# Reading a Nanobody Interface on a Phage SprT-like Protein, One Substitution at a Time

The surface in question is a patch of strands and loops on a SprT-like protein from an uncultured Caudovirales phage, and the binder that covers it is a nanobody. Every structure and every binding outcome below is computed; none has been measured.

Target sequence: MEVPTQASPPRDRQRQSSPFMKIPTQFQLAGSTWTVTQIQDYNLLGSCNRDTRQILLKKNVMQEVKEQTFYHELVHAIYYMLGRDEHDEKEVDVIATFLHHFLQTAKY

Starting nanobody: QVQLVESGGGLVQVGGSLRLSCVVSGSDFSGYLIGWYRQAPGKRREMVADIISEDHINYAGSVKGRFTISRDNAKKTSYLQMNNVKPEDTGVYYCRLGRDRDYWGQGTQVTVSS

Predicted complex (target, then binder):
Amino acid sequence: MEVPTQASPPRDRQRQSSPFMKIPTQFQLAGSTWTVTQIQDYNLLGSCNRDTRQILLKKNVMQEVKEQTFYHELVHAIYYMLGRDEHDEKEVDVIATFLHHFLQTAKY
Amino acid sequence: QVQLVESGGGLVQVGGSLRLSCVVSGSDFSGYLIGWYRQAPGKRREMVADIISEDHINYAGSVKGRFTISRDNAKKTSYLQMNNVKPEDTGVYYCRLGRDRDYWGQGTQVTVSS
């Protein structure tokens, strides 16, 4: 008879501040595919590359910073898809902050 | 002040090779995206290749397998090796440094003769 496997320790309860940030690896805007790449040795928090349709994020930062940066770059991507090549960084940051807060607090 | 200076352009025969260089001064270089773009007369400027590190390199489909981008961080220089060039490779080639904003060079002309 095989000896039963020892019981595993209790799993930690998932806390309300899950580290699962909902940063996609790709998404669509108006039928165009965008990718999100997290980069190990990147000296910016993020960037939005219009020509490759890539959002680049610094990999090793706090999750909250990474999430805020993602929405900042997403707003840039949206403006590019609207045909706008010049973006006001303050406006982008405000829109991204409101979008992020909406998504964090919306009830379904 | 941040300056990017391209060099190495010129006339090259179809099927030939050419190496472009972009020297960056007035800025940190390592850990930032450096890219090569080109613009033919009457066309939009298009991405050719970009690089952050050996693990993050992109190529336009039209140049994959023919062009190689590289960088030398000690010299603050990026290279674009252009092999097996085609007439559609003709244009002004610009380098781009992606930091707090984009910095561009003034460009170097590449002309592919048939």

On the target, the strand residues of the patch are T37, I39, S47, N49, Q54 and L56. The loop residues are Q40, D41, Y42, N43, L44, D51 and T52. The patch is therefore mixed: I39, L44 and L56 are greasy, N43, N49 and Q54 can share hydrogen bonds, and D41 and D51 carry negative charge.

The starting nanobody meets it mainly through its first two binding loops. In CDR1, the backbones of S30 and G31 hydrogen-bond to target N43, while Y32 packs against N43 and L44. In CDR2, I52 rests on I39 and Y42, H56 lies against T37 and I39, and N58 hydrogen-bonds to Q54. Two framework residues join in, Y37 against D51 and M47 against T52.

Each problem below alters the incumbent, the best design so far. A variant replaces it only if its predicted affinity is higher. Try to guess each outcome before reading the solution.

## G31→R + G98→L

Problem: G31, in CDR1, shares a backbone-to-backbone hydrogen bond with target N43. G98, in CDR3, only grazes L44. What happens when arginine takes the first position and leucine the second?

Solution: Predicted affinity is lower, and the starting design remains the incumbent. The model gives no trustworthy pose for the variant, so its new contacts cannot be read. Both substitutions put a side chain where glycine had none, and the likely trouble is a lack of room for the added bulk.

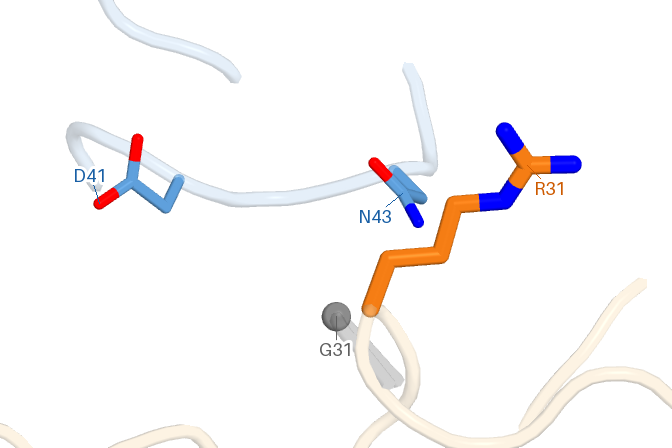
Close-up of G31→R laid onto the earlier design's pose, with the old side chain gray, the new one orange, and target residues D41 and N43 blue. Here and below, any dashes link polar atoms that lie close in one sampled model; some don't hold up in repeat predictions, and the text doesn't count them.

## S30→N + I52→V

Problem: S30 in CDR1 reaches N43 through its backbone, and I52 in CDR2 packs against I39 and Y42. How does the interface respond to asparagine at 30 and the slightly smaller valine at 52?

Solution: The modelled interface improves, and this variant becomes the incumbent. N30 keeps the backbone hydrogen bond, and V52 still covers I39 and Y42. The differences lie elsewhere: L33 now packs against L56 and D50 hydrogen-bonds to Q54, while Y37 loses its contact with D51. The two gains probably outweigh the loss, but nothing here shows which substitution brings them.

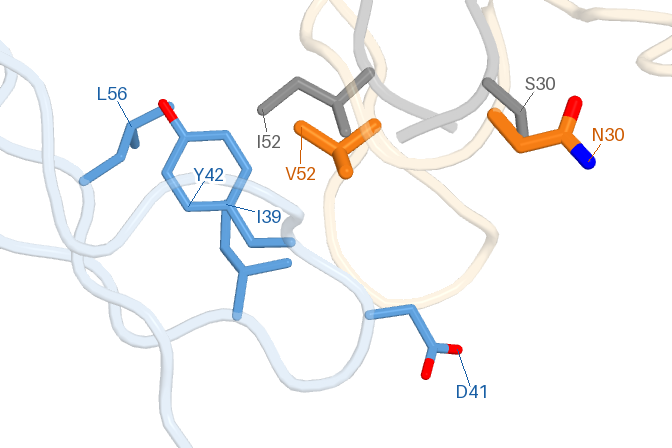
Close-up of S30→N and I52→V, with target residues I39, D41, Y42 and L56.

## L33→G + D55→L + H56→L

Problem: L33 in CDR1 packs against L56. In CDR2, D55 sits close to D41, a residue of the same charge, and H56 lies against T37 and I39. What follows from glycine at 33 and leucine at both 55 and 56?

Solution: The predicted effect is strongly negative, and the incumbent stays. No reliable pose emerges. Removing the like charge at 55 does not rescue the variant. One likely cost is at 33, where glycine has no side chain to set against L56.

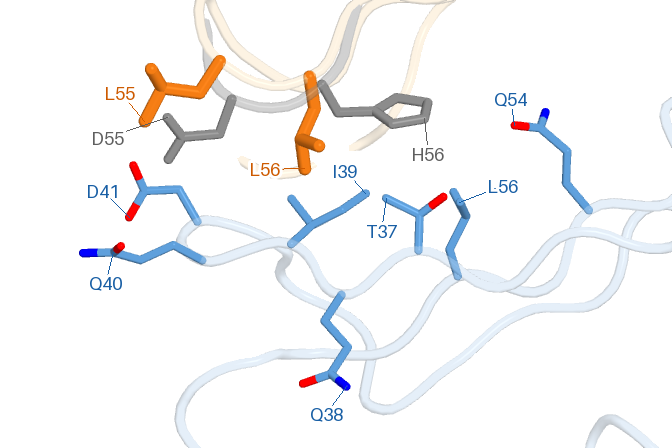
Close-up of D55→L and H56→L laid onto the earlier design's pose, with target residues T37, Q38, I39, Q40, D41, Q54 and L56.

## L33→V + V52→L + R96→E

Problem: L33 packs against L56, V52 covers I39 and Y42, and R96 in CDR3 makes only slight contact with N49. Valine, leucine and glutamate replace them in that order. Which way does the prediction move?

Solution: Predicted affinity is much lower, and the incumbent is unchanged. The model does not settle on a dependable pose. Valine is smaller than leucine, so position 33 may offer L56 too little surface, though the other two substitutions could share the blame.

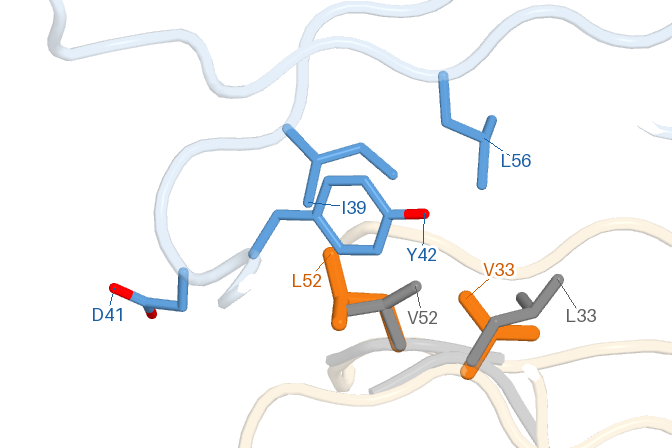
Close-up of L33→V and V52→L laid onto the earlier design's pose, with target residues I39, D41, Y42 and L56.

## N30→S + V52→F

Problem: N30 holds N43 through its backbone, and V52 packs against I39 and Y42. Serine returns at 30 while phenylalanine enters at 52. What does the exchange do?

Solution: The modelled interface deteriorates, and the incumbent holds. F52 still covers I39 and Y42, but S30 has no lasting contact, D50 loses its hydrogen bond to Q54, and H56 no longer touches T37. Serine kept the bond to N43 in the starting design, so the bulk of phenylalanine is the likelier source of the disturbance.

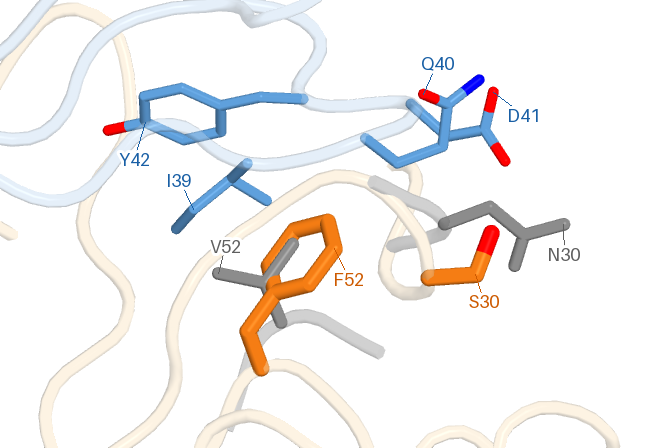
Close-up of N30→S and V52→F, with target residues I39, Q40, D41 and Y42.

## G31→D + D55→T + R99→Q

Problem: G31 bonds backbone to backbone with N43, D55 lies near the like-charged D41, and R99 in CDR3 brushes L44. What is the combined effect of aspartate, threonine and glutamine at these positions?

Solution: The predicted effect is negative, and large. The incumbent stays, and the variant has no pose worth interpreting. Arginine at 31 also accompanied a loss, so charge alone is a poor explanation; more likely, this spot has little space for any side chain.

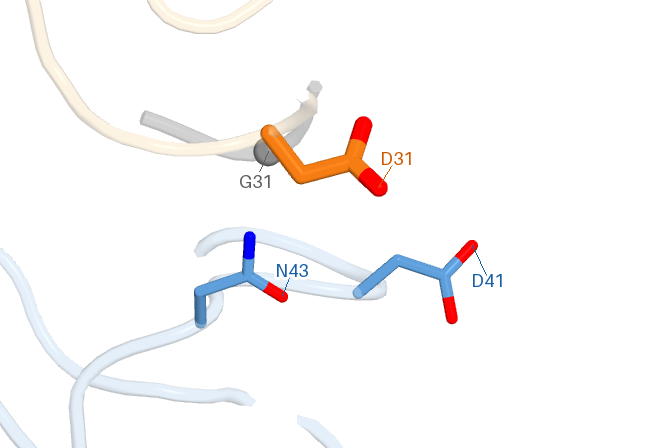
Close-up of G31→D, with target residues D41 and N43.

## Y32→L + R99→S

Problem: Y32 in CDR1 packs against N43 and L44, and R99 makes a marginal contact with L44. Leucine replaces the tyrosine and serine the arginine. Is the interface better or worse for it?

Solution: Predicted affinity is higher, and the variant becomes the incumbent. L32 packs against L44 alone, and S99 touches L44 as lightly as arginine did. The contacts do not grow, so they do not explain the gain. A nonpolar side chain facing the nonpolar L44 is a plausible contribution.

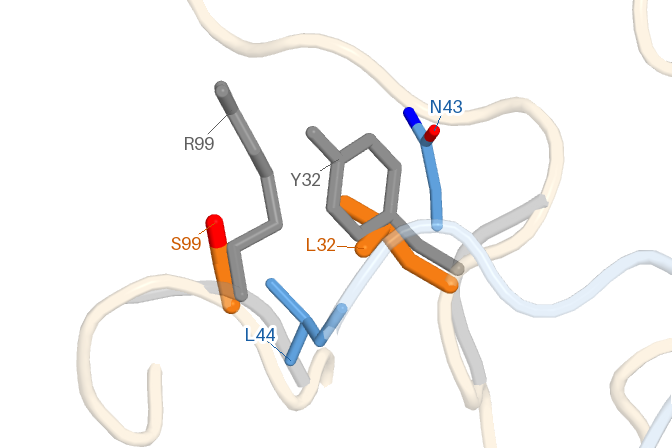
Close-up of Y32→L and R99→S, with target residues N43 and L44.

## L32→I + L33→K

Problem: The neighbours L32 and L33 pack against L44 and L56 respectively. Isoleucine takes the first position and lysine the second. What does the model predict?

Solution: The modelled interface deteriorates badly, and the incumbent remains. No pose can be trusted. The charge on lysine is a poor match for the greasy L56, which is a likely part of the loss.

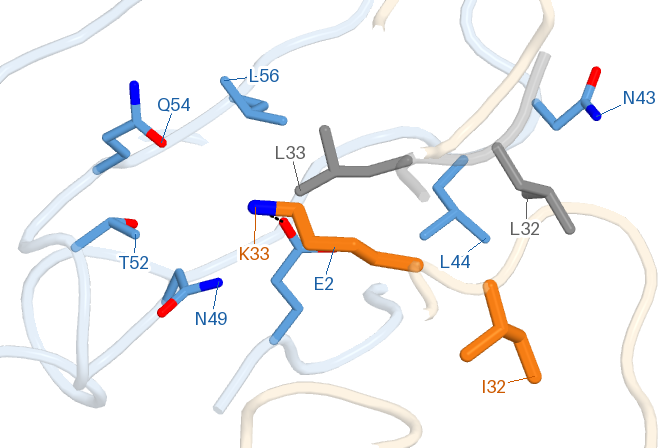
Close-up of L32→I and L33→K, with target residues E2, N43, L44, N49, T52, Q54 and L56.

## G31→L + L33→P + V52→P

Problem: G31 supplies the backbone bond to N43, L33 packs against L56, and V52 covers I39 and Y42. Leucine goes in at 31 and proline at both 33 and 52. How do the loops take it?

Solution: Predicted affinity is far lower, so the incumbent stays. The variant lacks a credible pose. Proline restricts the backbone, and two of them may keep the loops from holding their shape; leucine at 31 may add to the harm.

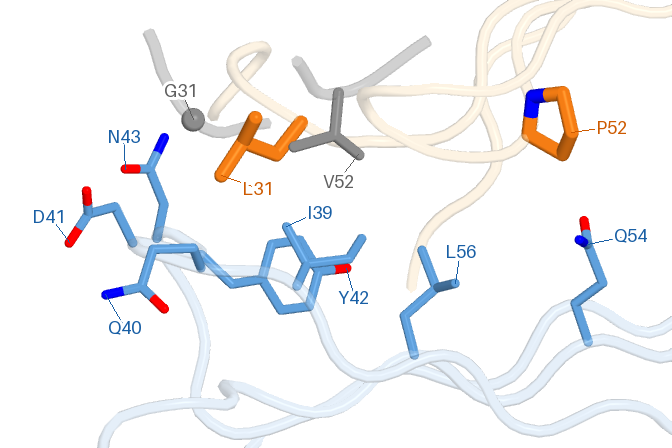
Close-up of G31→L and V52→P, with target residues I39, Q40, D41, Y42, N43, Q54 and L56.

## L32→V + S99→L

Problem: L32 packs against L44, and S99 touches the same residue lightly. Valine replaces the leucine, and leucine replaces the serine. Does the greasy contact survive this exchange?

Solution: It does not, and the predicted effect is strongly negative; the incumbent stands. V32 has only a slight contact with N43, while L99 skims P4, N43 and L44. The shorter valine probably cannot replace leucine's packing on L44, and L99 does not make up for it.

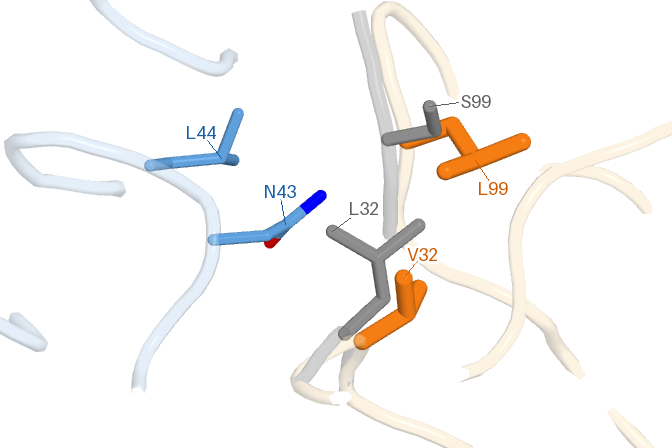
Close-up of L32→V and S99→L, with target residues N43 and L44.

## G31→L + V52→I + H56→Y

Problem: G31 bonds to N43, V52 packs against I39 and Y42, and H56 in CDR2 now rests on I39 only. Leucine, isoleucine and tyrosine replace them. What is the result?

Solution: Predicted affinity falls a long way, and the incumbent is kept. Again there is no dependable pose. Isoleucine at 52 was tolerated in the starting design, so suspicion falls on the bulk of L31, although this variant cannot isolate it.

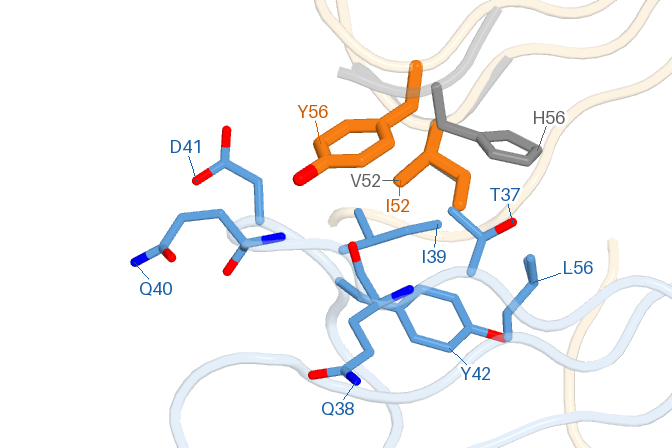
Close-up of V52→I and H56→Y laid onto the earlier design's pose, with target residues T37, Q38, I39, Q40, D41, Y42 and L56.

## L33→I + S99→T

Problem: L33 packs against L56, and S99 grazes L44. Both substitutions are modest: isoleucine at 33, threonine at 99. Do they matter?

Solution: They do, for the modelled interface deteriorates and the incumbent stays. Yet I33 still packs against L56, and T99 still grazes L44. The contacts do not explain the loss.

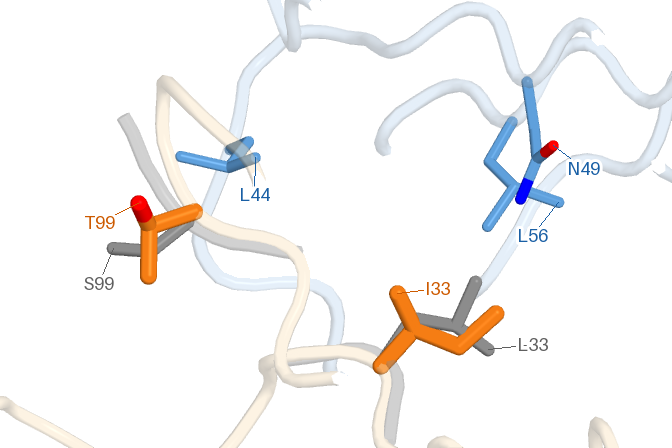
Close-up of L33→I and S99→T, with target residues L44, N49 and L56.

## S53→N + H56→F

Problem: S53 in CDR2 makes slight contact with D41, and H56 rests on I39. Asparagine replaces the serine and phenylalanine the histidine. How far does the prediction shift?

Solution: Predicted affinity is essentially unchanged, so the incumbent stays. The side chain of N53 hydrogen-bonds to the backbone of Q40, F56 spreads over T37, I39 and L56, and L32 also reaches N43. Why these added contacts bring no gain is not apparent from the model.

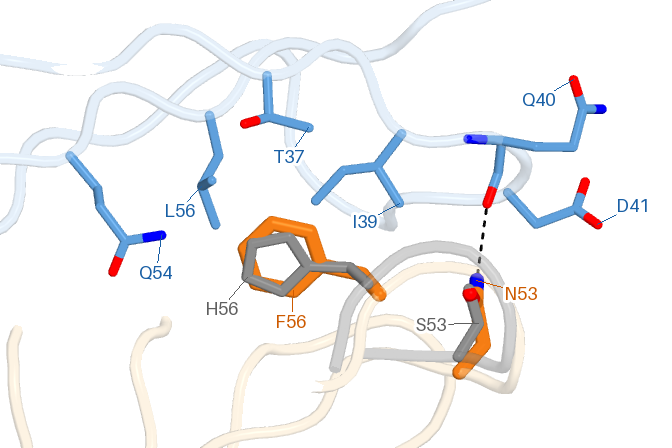
Close-up of S53→N and H56→F, with target residues T37, I39, Q40, D41, Q54 and L56.

## R96→H + G98→W

Problem: In CDR3, R96 has a faint contact with N49 and G98 a faint one with L44. Histidine and tryptophan take their places. What becomes of this side of the interface?

Solution: The predicted effect is negative and large, and the incumbent remains. H96 touches N49 as faintly as before, W98 packs against S47, and Y37 loses a hydrogen bond to N49. Tryptophan is big and mostly nonpolar, probably a poor partner for a small polar serine.

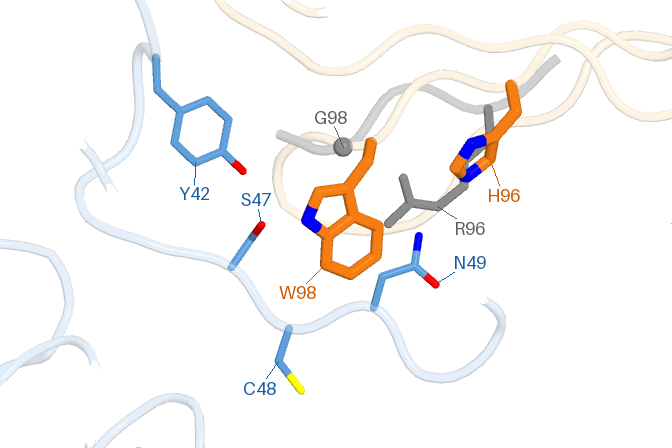
Close-up of R96→H and G98→W, with target residues Y42, S47, C48 and N49.

## L32→I + S99→T

Problem: L32 packs against L44, and S99 brushes it. Isoleucine replaces the leucine and threonine the serine. Can a side chain of equal size but different branching do the same work?

Solution: Apparently not: predicted affinity is much lower, and the incumbent stays. I32 merely grazes N43 and no longer packs against L44, while T99 keeps its light touch there. T99 came with a smaller loss when paired with I33, so the lost packing at 32 is the likelier problem.

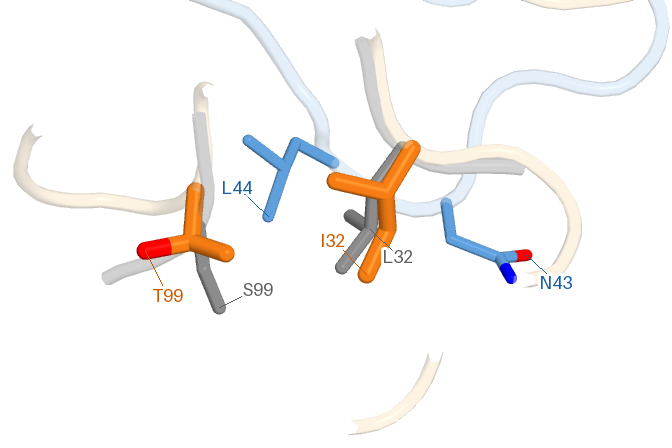
Close-up of L32→I and S99→T, with target residues N43 and L44.

## N30→L + L32→Y + S99→G

Problem: N30 now makes only slight contact with N43, L32 packs against L44, and S99 grazes L44. Leucine, the original tyrosine and glycine replace them. Where does the prediction go?

Solution: The modelled interface deteriorates severely, leaving the incumbent in place. Without a reliable pose, the contacts cannot explain the fall, and blame cannot be divided among the three substitutions.

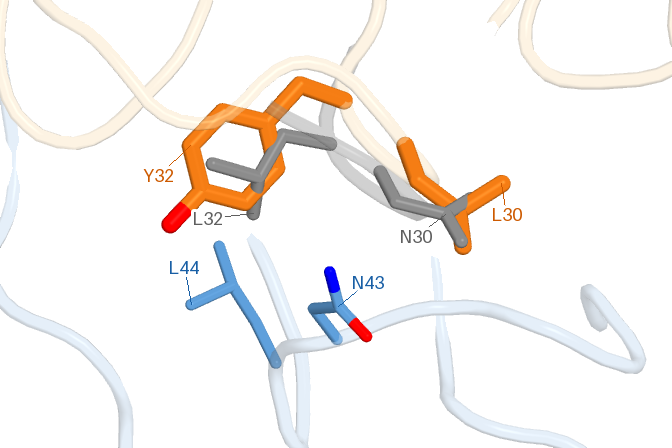
Close-up of N30→L and L32→Y, with target residues N43 and L44.

## D55→E + H56→Y + G98→D

Problem: D55 has no lasting contact in the incumbent, H56 rests on I39, and G98 skims L44. Glutamate, tyrosine and aspartate replace them. What do the three do together?

Solution: The predicted effect is positive, and the variant becomes the incumbent. The side chain of E55 hydrogen-bonds to the backbone of Q40 and D41 and packs against I39 and Q40, despite the like charge of D41 nearby. Y56 covers T37, I39 and L56 and hydrogen-bonds to Q54, and D98 hydrogen-bonds to S47. D50 loses its bond to Q54. The new polar contacts probably drive the gain, but their shares cannot be separated.

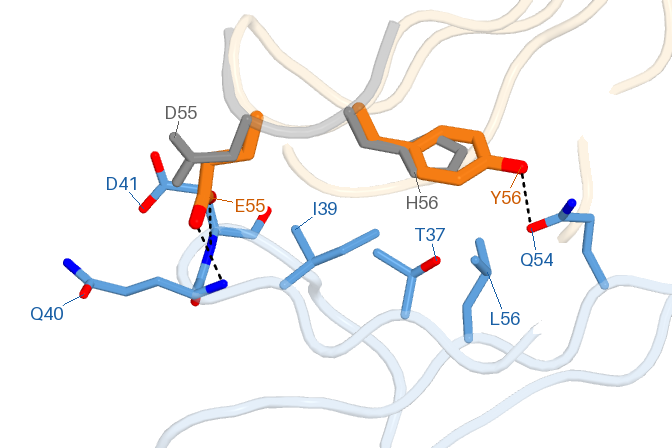
Close-up of D55→E and H56→Y, with target residues T37, I39, Q40, D41, Q54 and L56.

## L32→I + E55→Y + Y56→K

Problem: L32 packs against N43 and L44, E55 bonds to the backbone of Q40 and D41, and Y56 combines broad packing with a hydrogen bond to Q54. What do isoleucine, tyrosine and lysine make of these roles?

Solution: Predicted affinity is far lower, and the incumbent stays. The variant yields no trustworthy pose. Tyrosine at 55 lacks the carboxylate that glutamate used, a plausible part of the loss.

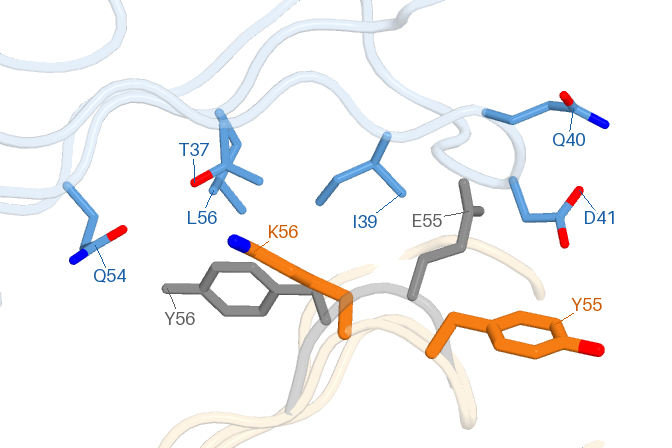
Close-up of E55→Y and Y56→K laid onto the earlier design's pose, with target residues T37, I39, Q40, D41, Q54 and L56.

## G31→A + Y56→K

Problem: G31 bonds through its backbone to N43, and Y56 packs against T37, I39 and L56 while bonding to Q54. Alanine adds the smallest possible side chain at 31, and lysine replaces the ring at 56. What is the outcome?

Solution: The predicted effect is strongly negative, and the incumbent is retained. No firm pose is found. Lysine has no aromatic ring to cover the greasy residues, which likely hurts; whether alanine alone would be tolerated remains open.

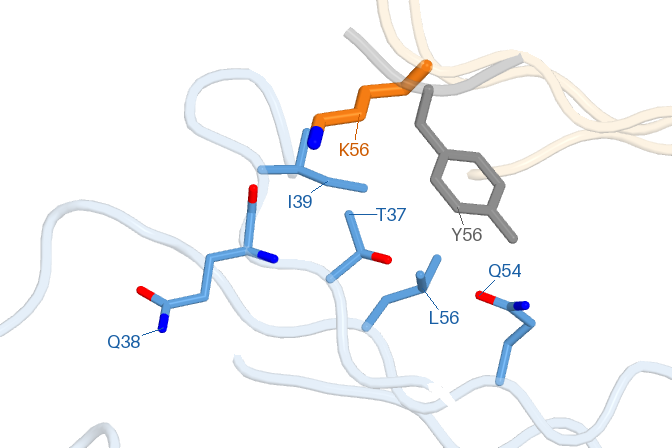
Close-up of Y56→K laid onto the earlier design's pose, with target residues T37, Q38, I39, Q54 and L56.

## The final design

The best design overall is the variant that brought in E55, Y56 and D98. It also carries N30, L32, V52 and S99 from earlier steps. Its predicted affinity is far higher than that of the starting design, and its predicted interface is confident.

Final nanobody: QVQLVESGGGLVQVGGSLRLSCVVSGSDFNGLLIGWYRQAPGKRREMVADIVSEEYINYAGSVKGRFTISRDNAKKTSYLQMNNVKPEDTGVYYCRLDSDRDYWGQGTQVTVSS

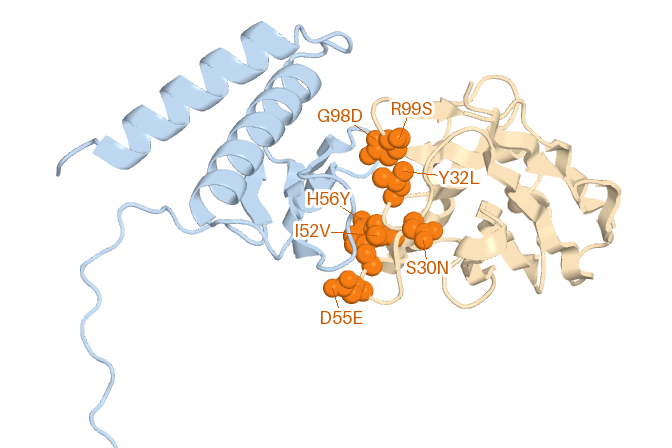
The whole final complex, with the target pale blue, the binder pale orange, and the side chains that differ from the start shown as orange spheres.

## What this target wants from a binder

The predictions favor a nonpolar CDR1 tip. Leucine at 32 suits L44, and valine, isoleucine and tyrosine there all came with large losses. Leucine at 33 suits L56; every replacement tried came with a loss, even isoleucine, which kept the contact. Glycine is favored at 31, where its backbone meets N43 and each added side chain accompanied a loss. None of these was tested alone.

In CDR2, the predictions favor a small nonpolar residue at 52, against I39 and Y42; valine is the best seen, and phenylalanine and proline look unwise. At 55, glutamate can bond to the backbone of Q40 and D41. At 56, an aromatic residue covers T37, I39 and L56, and tyrosine adds a bond to Q54. Leucine and lysine at 56 appeared only in variants that lost heavily.

In CDR3, a small polar residue at 98 is favored: aspartate meets S47, whereas leucine and tryptophan came with losses. The framework also contributes, with Y37 reaching N49 and D51, R45 forming a salt bridge with D51, and M47 packing against T52, though no substitution tested these three.

The things to avoid are bulk at 31, a charge facing L56, and the loss of packing on L44. Because the substitutions came in groups, these lessons are expected tendencies, not separately proven rules.